# Mutating a nanobody against a ribonuclease HI family protein

The target was a bacterial ribonuclease HI family protein: MRVLKIYLDGASSGNPGEAGYGFLIKDEKDNILAGKSGYIGRTTCNVAEYTALILALQEARKFNPDLVEIYTDSQLIVEQISGRYKVNSRSLKALHQKALSLLSDFTSFTVKRIPRSQNKEADKLATSAIKGHRKKVKGEVRDDPHKRR

The starting nanobody, numbered sequentially along its chain, was: QVQLVESGGGLVQAGGSLRLSCAASGRTDSIFAMGWFRQAQGKEREFVATIRLSNGITYYTNSVKGRFTISRDDATNTVYLQMNSLKPEDTAIYYCAARRSGDYINTKRPSAYDYWGQGTQVTVSS

All structures and binding changes described here were predicted by computation, and none was observed experimentally.

## CDR3 and the target strand

Trial 1 combined Y104S and N106G in the binder's CDR3 and was predicted to be strongly deleterious. Y104 had rested against target L67, S108 and T110, while N106 lay against target F109 and shared a backbone hydrogen bond with it. The variant could not be placed reliably, perhaps because the smaller residues covered too little of this strand. The starting sequence remained the working design.

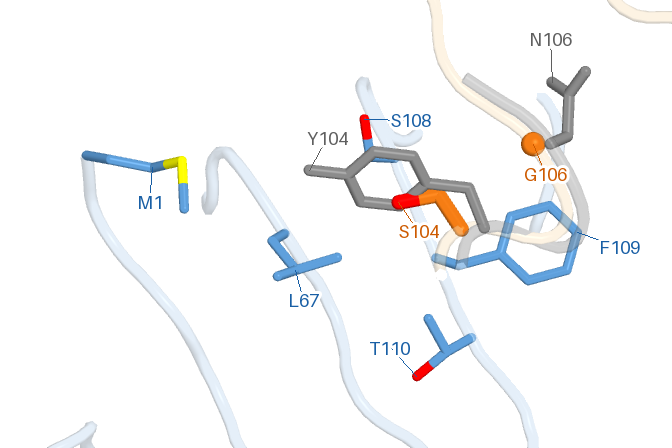
Y104S and N106G near target L67, S108, F109 and T110, with old side chains in gray, new ones in orange and target residues in blue. Here and below, any dashes link polar atoms that lie close in one sampled model; the discussion ignores those that don't recur across predictions.

Trial 2 paired N106R with T107V, and predicted binding fell sharply. Binder T107 had hydrogen-bonded to target S108, which a valine side chain cannot do, and arginine brought a long, charged group to the position facing target F109. With no trustworthy complex to inspect, neither mutation could be singled out, and both were dropped.

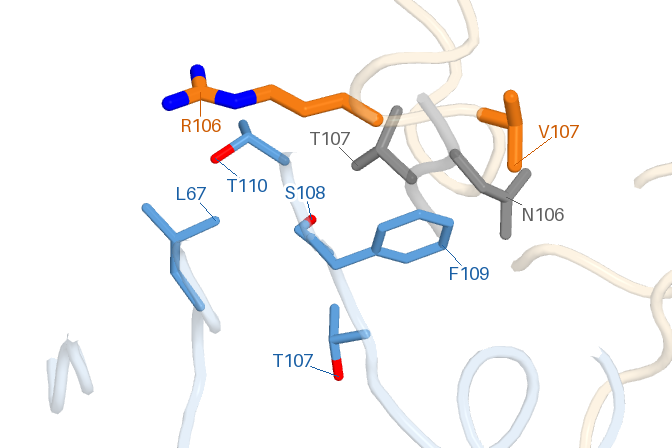
N106R and T107V near target T107, S108, F109 and T110.

## CDR2 at the end of a target helix

In trial 3, the CDR2 mutations R52L and N55I were predicted to diminish binding greatly. Binder R52 and N55 had hydrogen-bonded to the backbone of target S82 and G83, respectively, where a helix gives way to a loop. The variant's placement was uncertain, but hydrocarbon side chains plausibly suited these exposed polar groups poorly. The pair was discarded.

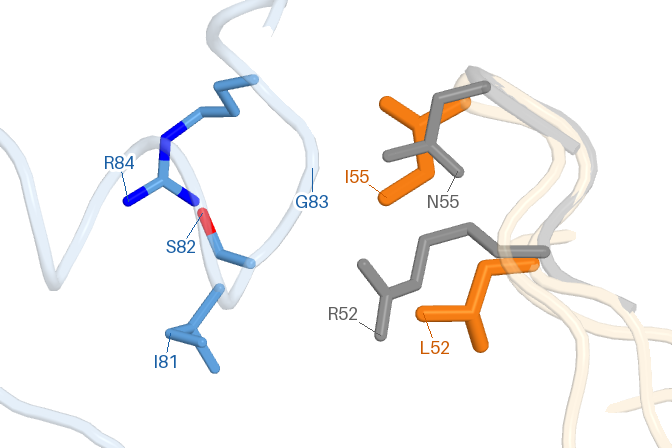
R52L and N55I, laid onto the earlier design's pose, near target I81, S82, G83 and R84.

## CDR3 from target S104 to K112

Trial 4 introduced Y104L and N106F, which together were predicted to be beneficial. Binder L104 only grazed the surface that tyrosine had covered, while F106 retained the backbone hydrogen bond and contact with target F109. A salt bridge from framework K65 to target D105 disappeared. An aromatic neighbor for target F109 may have outweighed these losses, though the mutations were not tested separately. Both entered the working design.

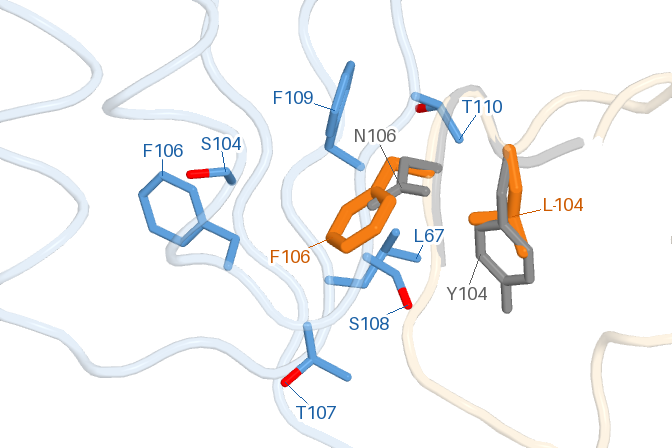
Y104L and N106F near target L67, S104, S108, F109 and T110.

Trial 5, F106Y in the binder, was predicted to be deleterious. Tyrosine preserved the interactions with target F109, reached target S104 and hydrogen-bonded to its backbone. The added contacts did not explain the decline, although stripping water from a hydroxyl can cost more than a new bond repays. Phenylalanine stayed.

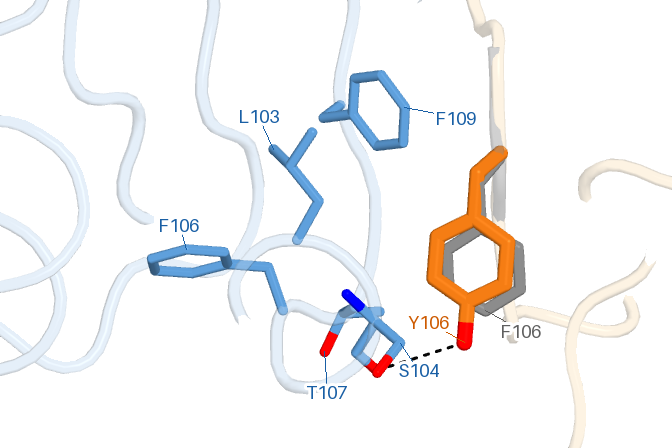
F106Y near target L103, S104 and F109.

For trial 6, the CDR3 mutation D103Q, the prediction was neutral. Aspartate had lain against target K112 and formed a salt bridge with it, whereas uncharged glutamine merely brushed target T110. The ion pair apparently contributed little, as is common where water competes for charges. D103 was retained.

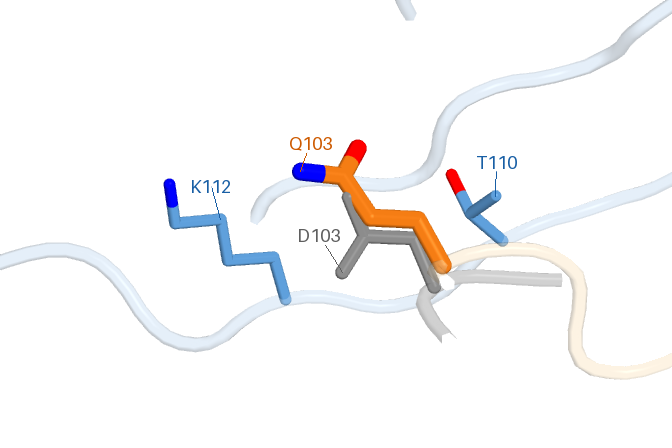
D103Q near target T110 and K112.

Binder F106W, in trial 7, was predicted to be highly deleterious. Tryptophan maintained phenylalanine's interactions with target F109, spread onto target S104 and S108, and hydrogen-bonded to the backbone of target F106 and T107. Again, more contacts did not mean better predicted binding. Together with the tyrosine result, this suggested a site intolerant of rings larger or more polar than that of phenylalanine, which was kept.

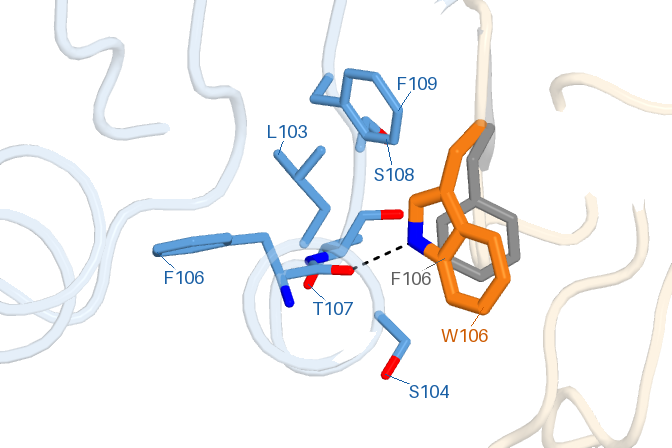
Binder F106W near target S104, F106, T107, S108 and F109.

Trial 8 combined L104H and K108Y in CDR3, with a large predicted loss of binding. Binder L104 had made only glancing contacts, but K108 had lain along target T107 and shared a backbone hydrogen bond with it. A rigid ring might have disturbed that pairing, though the modelled complex was too uncertain to separate its effect from histidine's. Neither mutation was adopted.

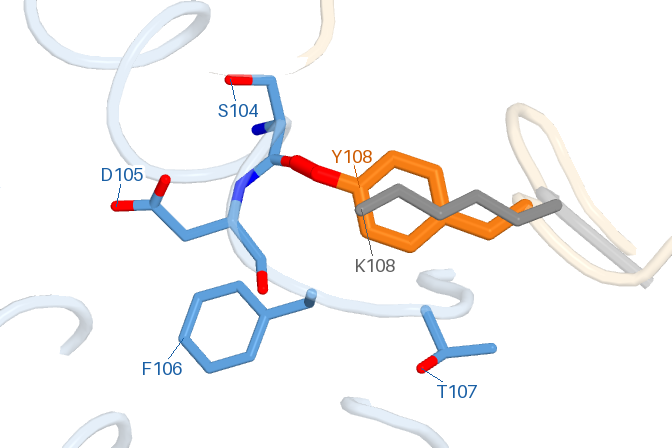
K108Y near target S104, D105, F106 and T107.

## CDR2 beside target G83

Trial 9 made the binder mutation N55G, which was predicted to boost binding. Asparagine's hydrogen bond to the backbone of target G83 vanished, and glycine scarcely reached that residue. However, binder I57 now met G83, and binder Y59 met target L100. Glycine may have let CDR2 settle differently, although binder R52 also came close to the like-charged target R84. G55 joined the working design.

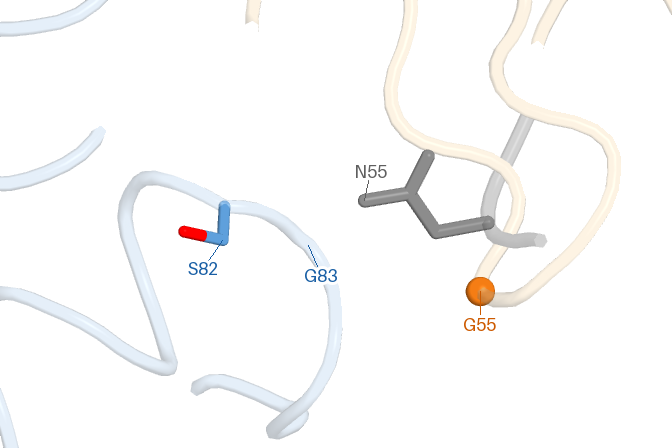
N55G near target S82 and G83.

G55R followed in trial 10 and was predicted to be neutral. Arginine made fuller contact with target G83 and reached target K86, bringing positive charges together, while binder R52 was no longer close to target R84. Added contact and relocated repulsion may have roughly balanced. The working design kept glycine.

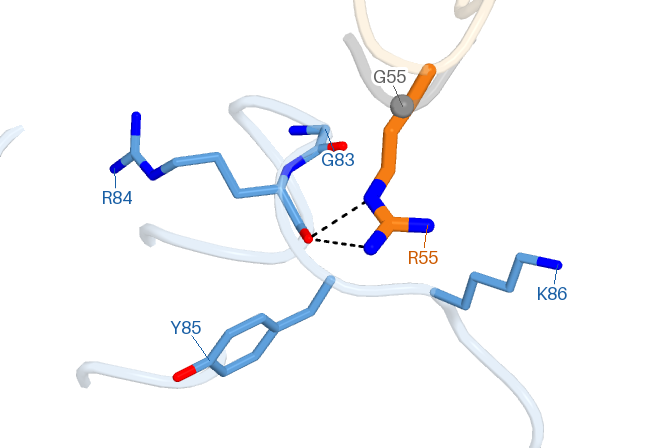
G55R near target G83, R84, Y85 and K86.

## The flanks and center of CDR3

In trial 11, the CDR3 pair S101P and A112D was predicted to be beneficial. Neither binder position touched the target consistently before or after, and binder T107 lost its hydrogen bond to target S108, so the contacts did not account for the gain. Proline might have stiffened the loop, or aspartate complemented a positively charged target. Both were carried forward, their separate contributions unknown.

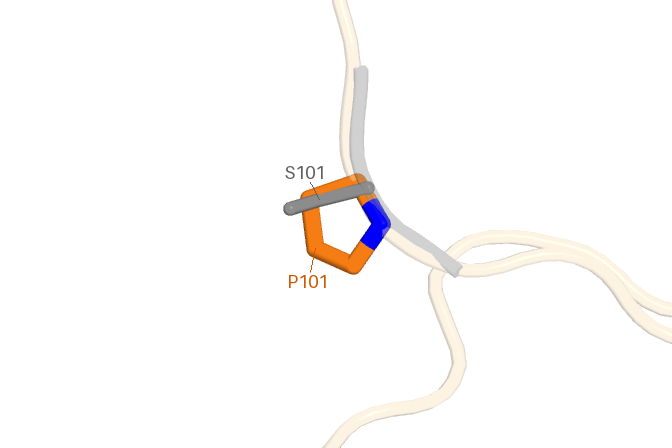
S101P, with no target residue close enough to be drawn.

Trial 12 paired binder F106G with T107S and was predicted to diminish binding severely. Glycine preserved the backbone hydrogen bond to target F109 but gave up the ring's contacts with target S104 and F109. Serine hydrogen-bonded to target S108, which threonine had simply rested against, and binder D103 gained contact with target K112. Losing the ring seemed the likelier cause, though it was not isolated. The working design was unchanged.

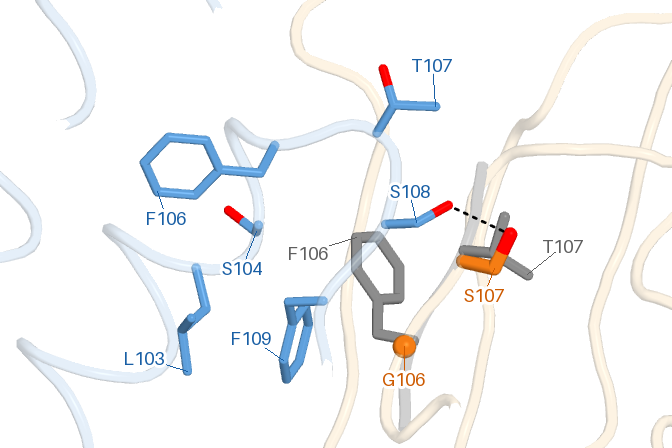
Binder F106G and T107S near target S104, S108 and F109.

## Around target S82

Trial 13 tested R52Q in CDR2, and the mutation was predicted to boost binding. Arginine had pressed against target S82 and hydrogen-bonded to its backbone, but sat near positively charged target R84. Glutamine made less contact yet kept the hydrogen bond, so the gain probably came from relieving repulsion while retaining a donor, something the earlier leucine could not offer. Q52 became part of the working design.

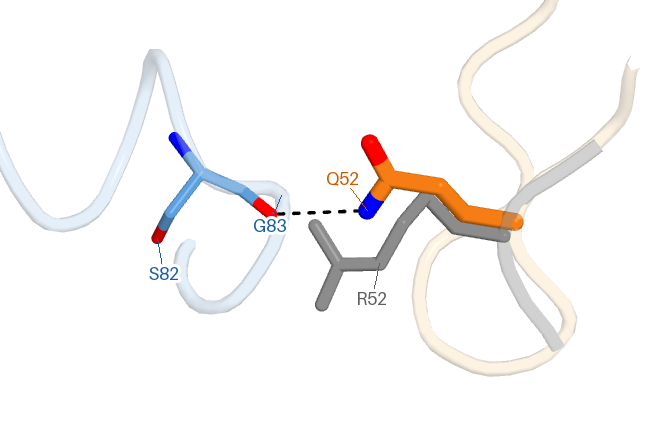
R52Q near target S82 and G83.

A large drop in binding was predicted for trial 14, I105Y in CDR3. Isoleucine had nestled among target S82, F109, T110 and V111, with a backbone hydrogen bond to F109. Tyrosine held that bond, exchanged contact with T110 for target I81, and hydrogen-bonded to the backbone of V111. The space between helix and strand seemed to suit a compact, branched side chain better than a long polar ring. Isoleucine remained.

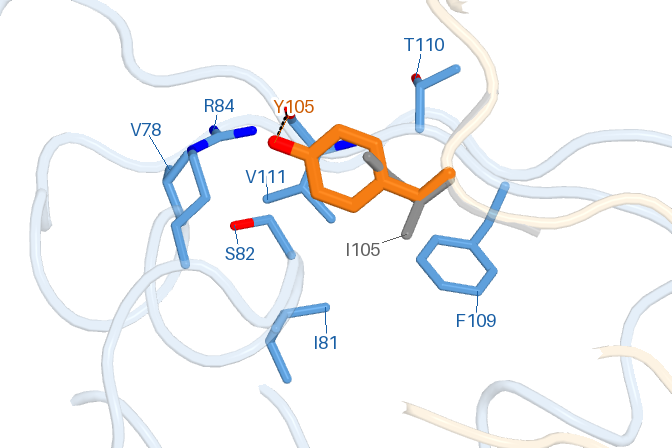
I105Y near target I81, S82, F109, T110 and V111.

## The loops facing target T107 and G83

Trial 15, binder T107H, was predicted to be strongly deleterious. By this stage the threonine only skimmed target T107 and S108, yet the histidine variant had no dependable binding arrangement. Those light contacts did not explain so large an effect; the position may have had little room or helped shape CDR3. Threonine was kept.

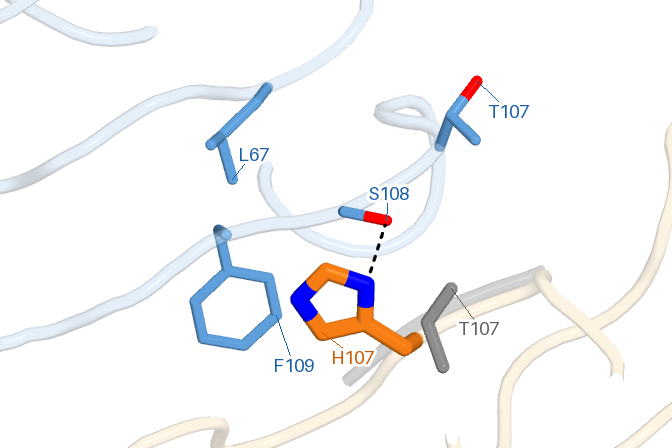
Binder T107H near target L67, T107, S108 and F109.

Trial 16 restored the original CDR2 residue with G55N, a change predicted to be neutral. Where glycine had made slight contact, asparagine again lay against target G83 and hydrogen-bonded to its backbone. Meanwhile, binder Q52 lost its bond to target S82, and binder I57 left G83. These changes may have cancelled, and glycine's earlier advantage apparently depended on the surrounding sequence. G55 stayed.

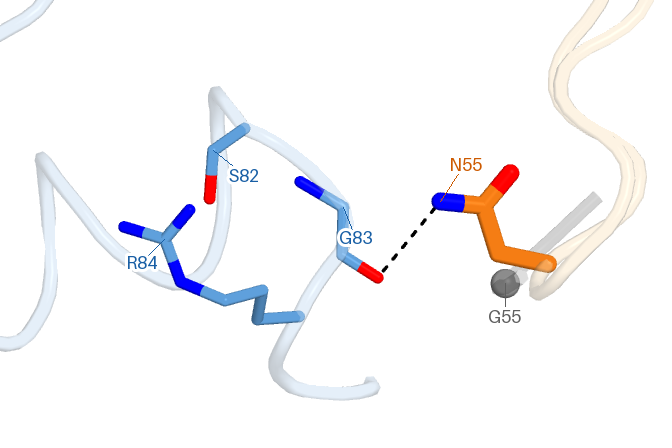
G55N near target S82, G83 and R84.

In trial 17, binder T107Y was predicted to diminish binding greatly. Tyrosine replaced threonine's faint contacts with target T107 and S108, and the variant's position on the target could not be established. As with histidine, a bulky ring may have crowded the neighboring backbone pairing. The mutation was not adopted.

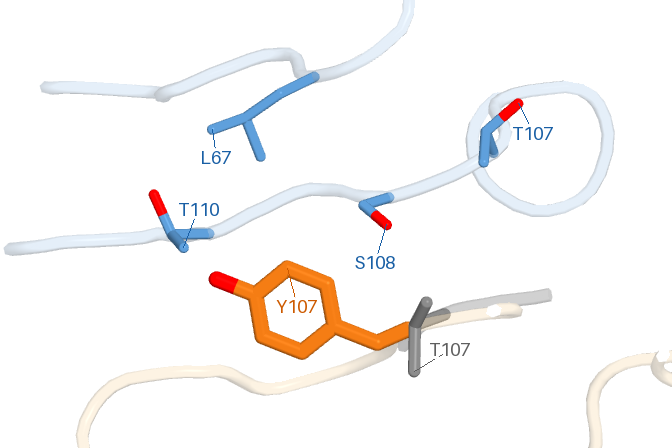
Binder T107Y near target L67, T107, S108 and T110.

## What the target wants from a binder

The best design was the working design from trial 13, carrying R52Q, N55G, S101P, Y104L, N106F and A112D. It had a confidently modelled interface and was predicted to bind far better than the start.

Its sequence was: QVQLVESGGGLVQAGGSLRLSCAASGRTDSIFAMGWFRQAQGKEREFVATIQLSGGITYYTNSVKGRFTISRDDATNTVYLQMNSLKPEDTAIYYCAARRPGDLIFTKRPSDYDYWGQGTQVTVSS

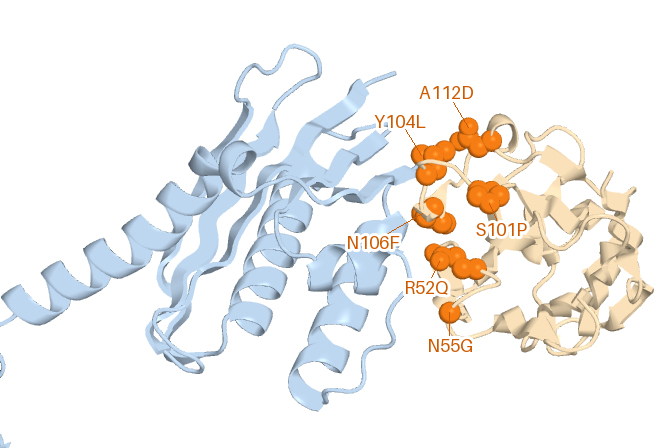
The whole final complex, with the target in pale blue, the binder in pale orange and side chains that differ from the start as orange spheres.

The predictions favored a CDR3 paired backbone to backbone with the target, through binder I105 and F106 to target F109 and binder K108 to target T107. They preferred compact, branched isoleucine at binder position 105, phenylalanine at 106 and small threonine at 107. Tyrosine at any of these, tryptophan at 106 and histidine at 107 were unfavorable, even where they added hydrogen bonds. Leucine at 104, proline at 101 and aspartate at 112 were supported only as members of pairs.

In CDR2, the predictions favored an uncharged hydrogen-bond donor at binder position 52, facing the backbone of target S82, over a positive charge near target R84. Position 55 accepted glycine, asparagine or arginine, but making both 52 and 55 hydrophobic was unfavorable. Binder I57, Y59, K65 and R109 completed the interface without being varied, while the salt bridge from binder D103 to target K112 appeared dispensable. Overall, the predictions favored well-fitting side chains around the backbone pairing over simply adding contacts.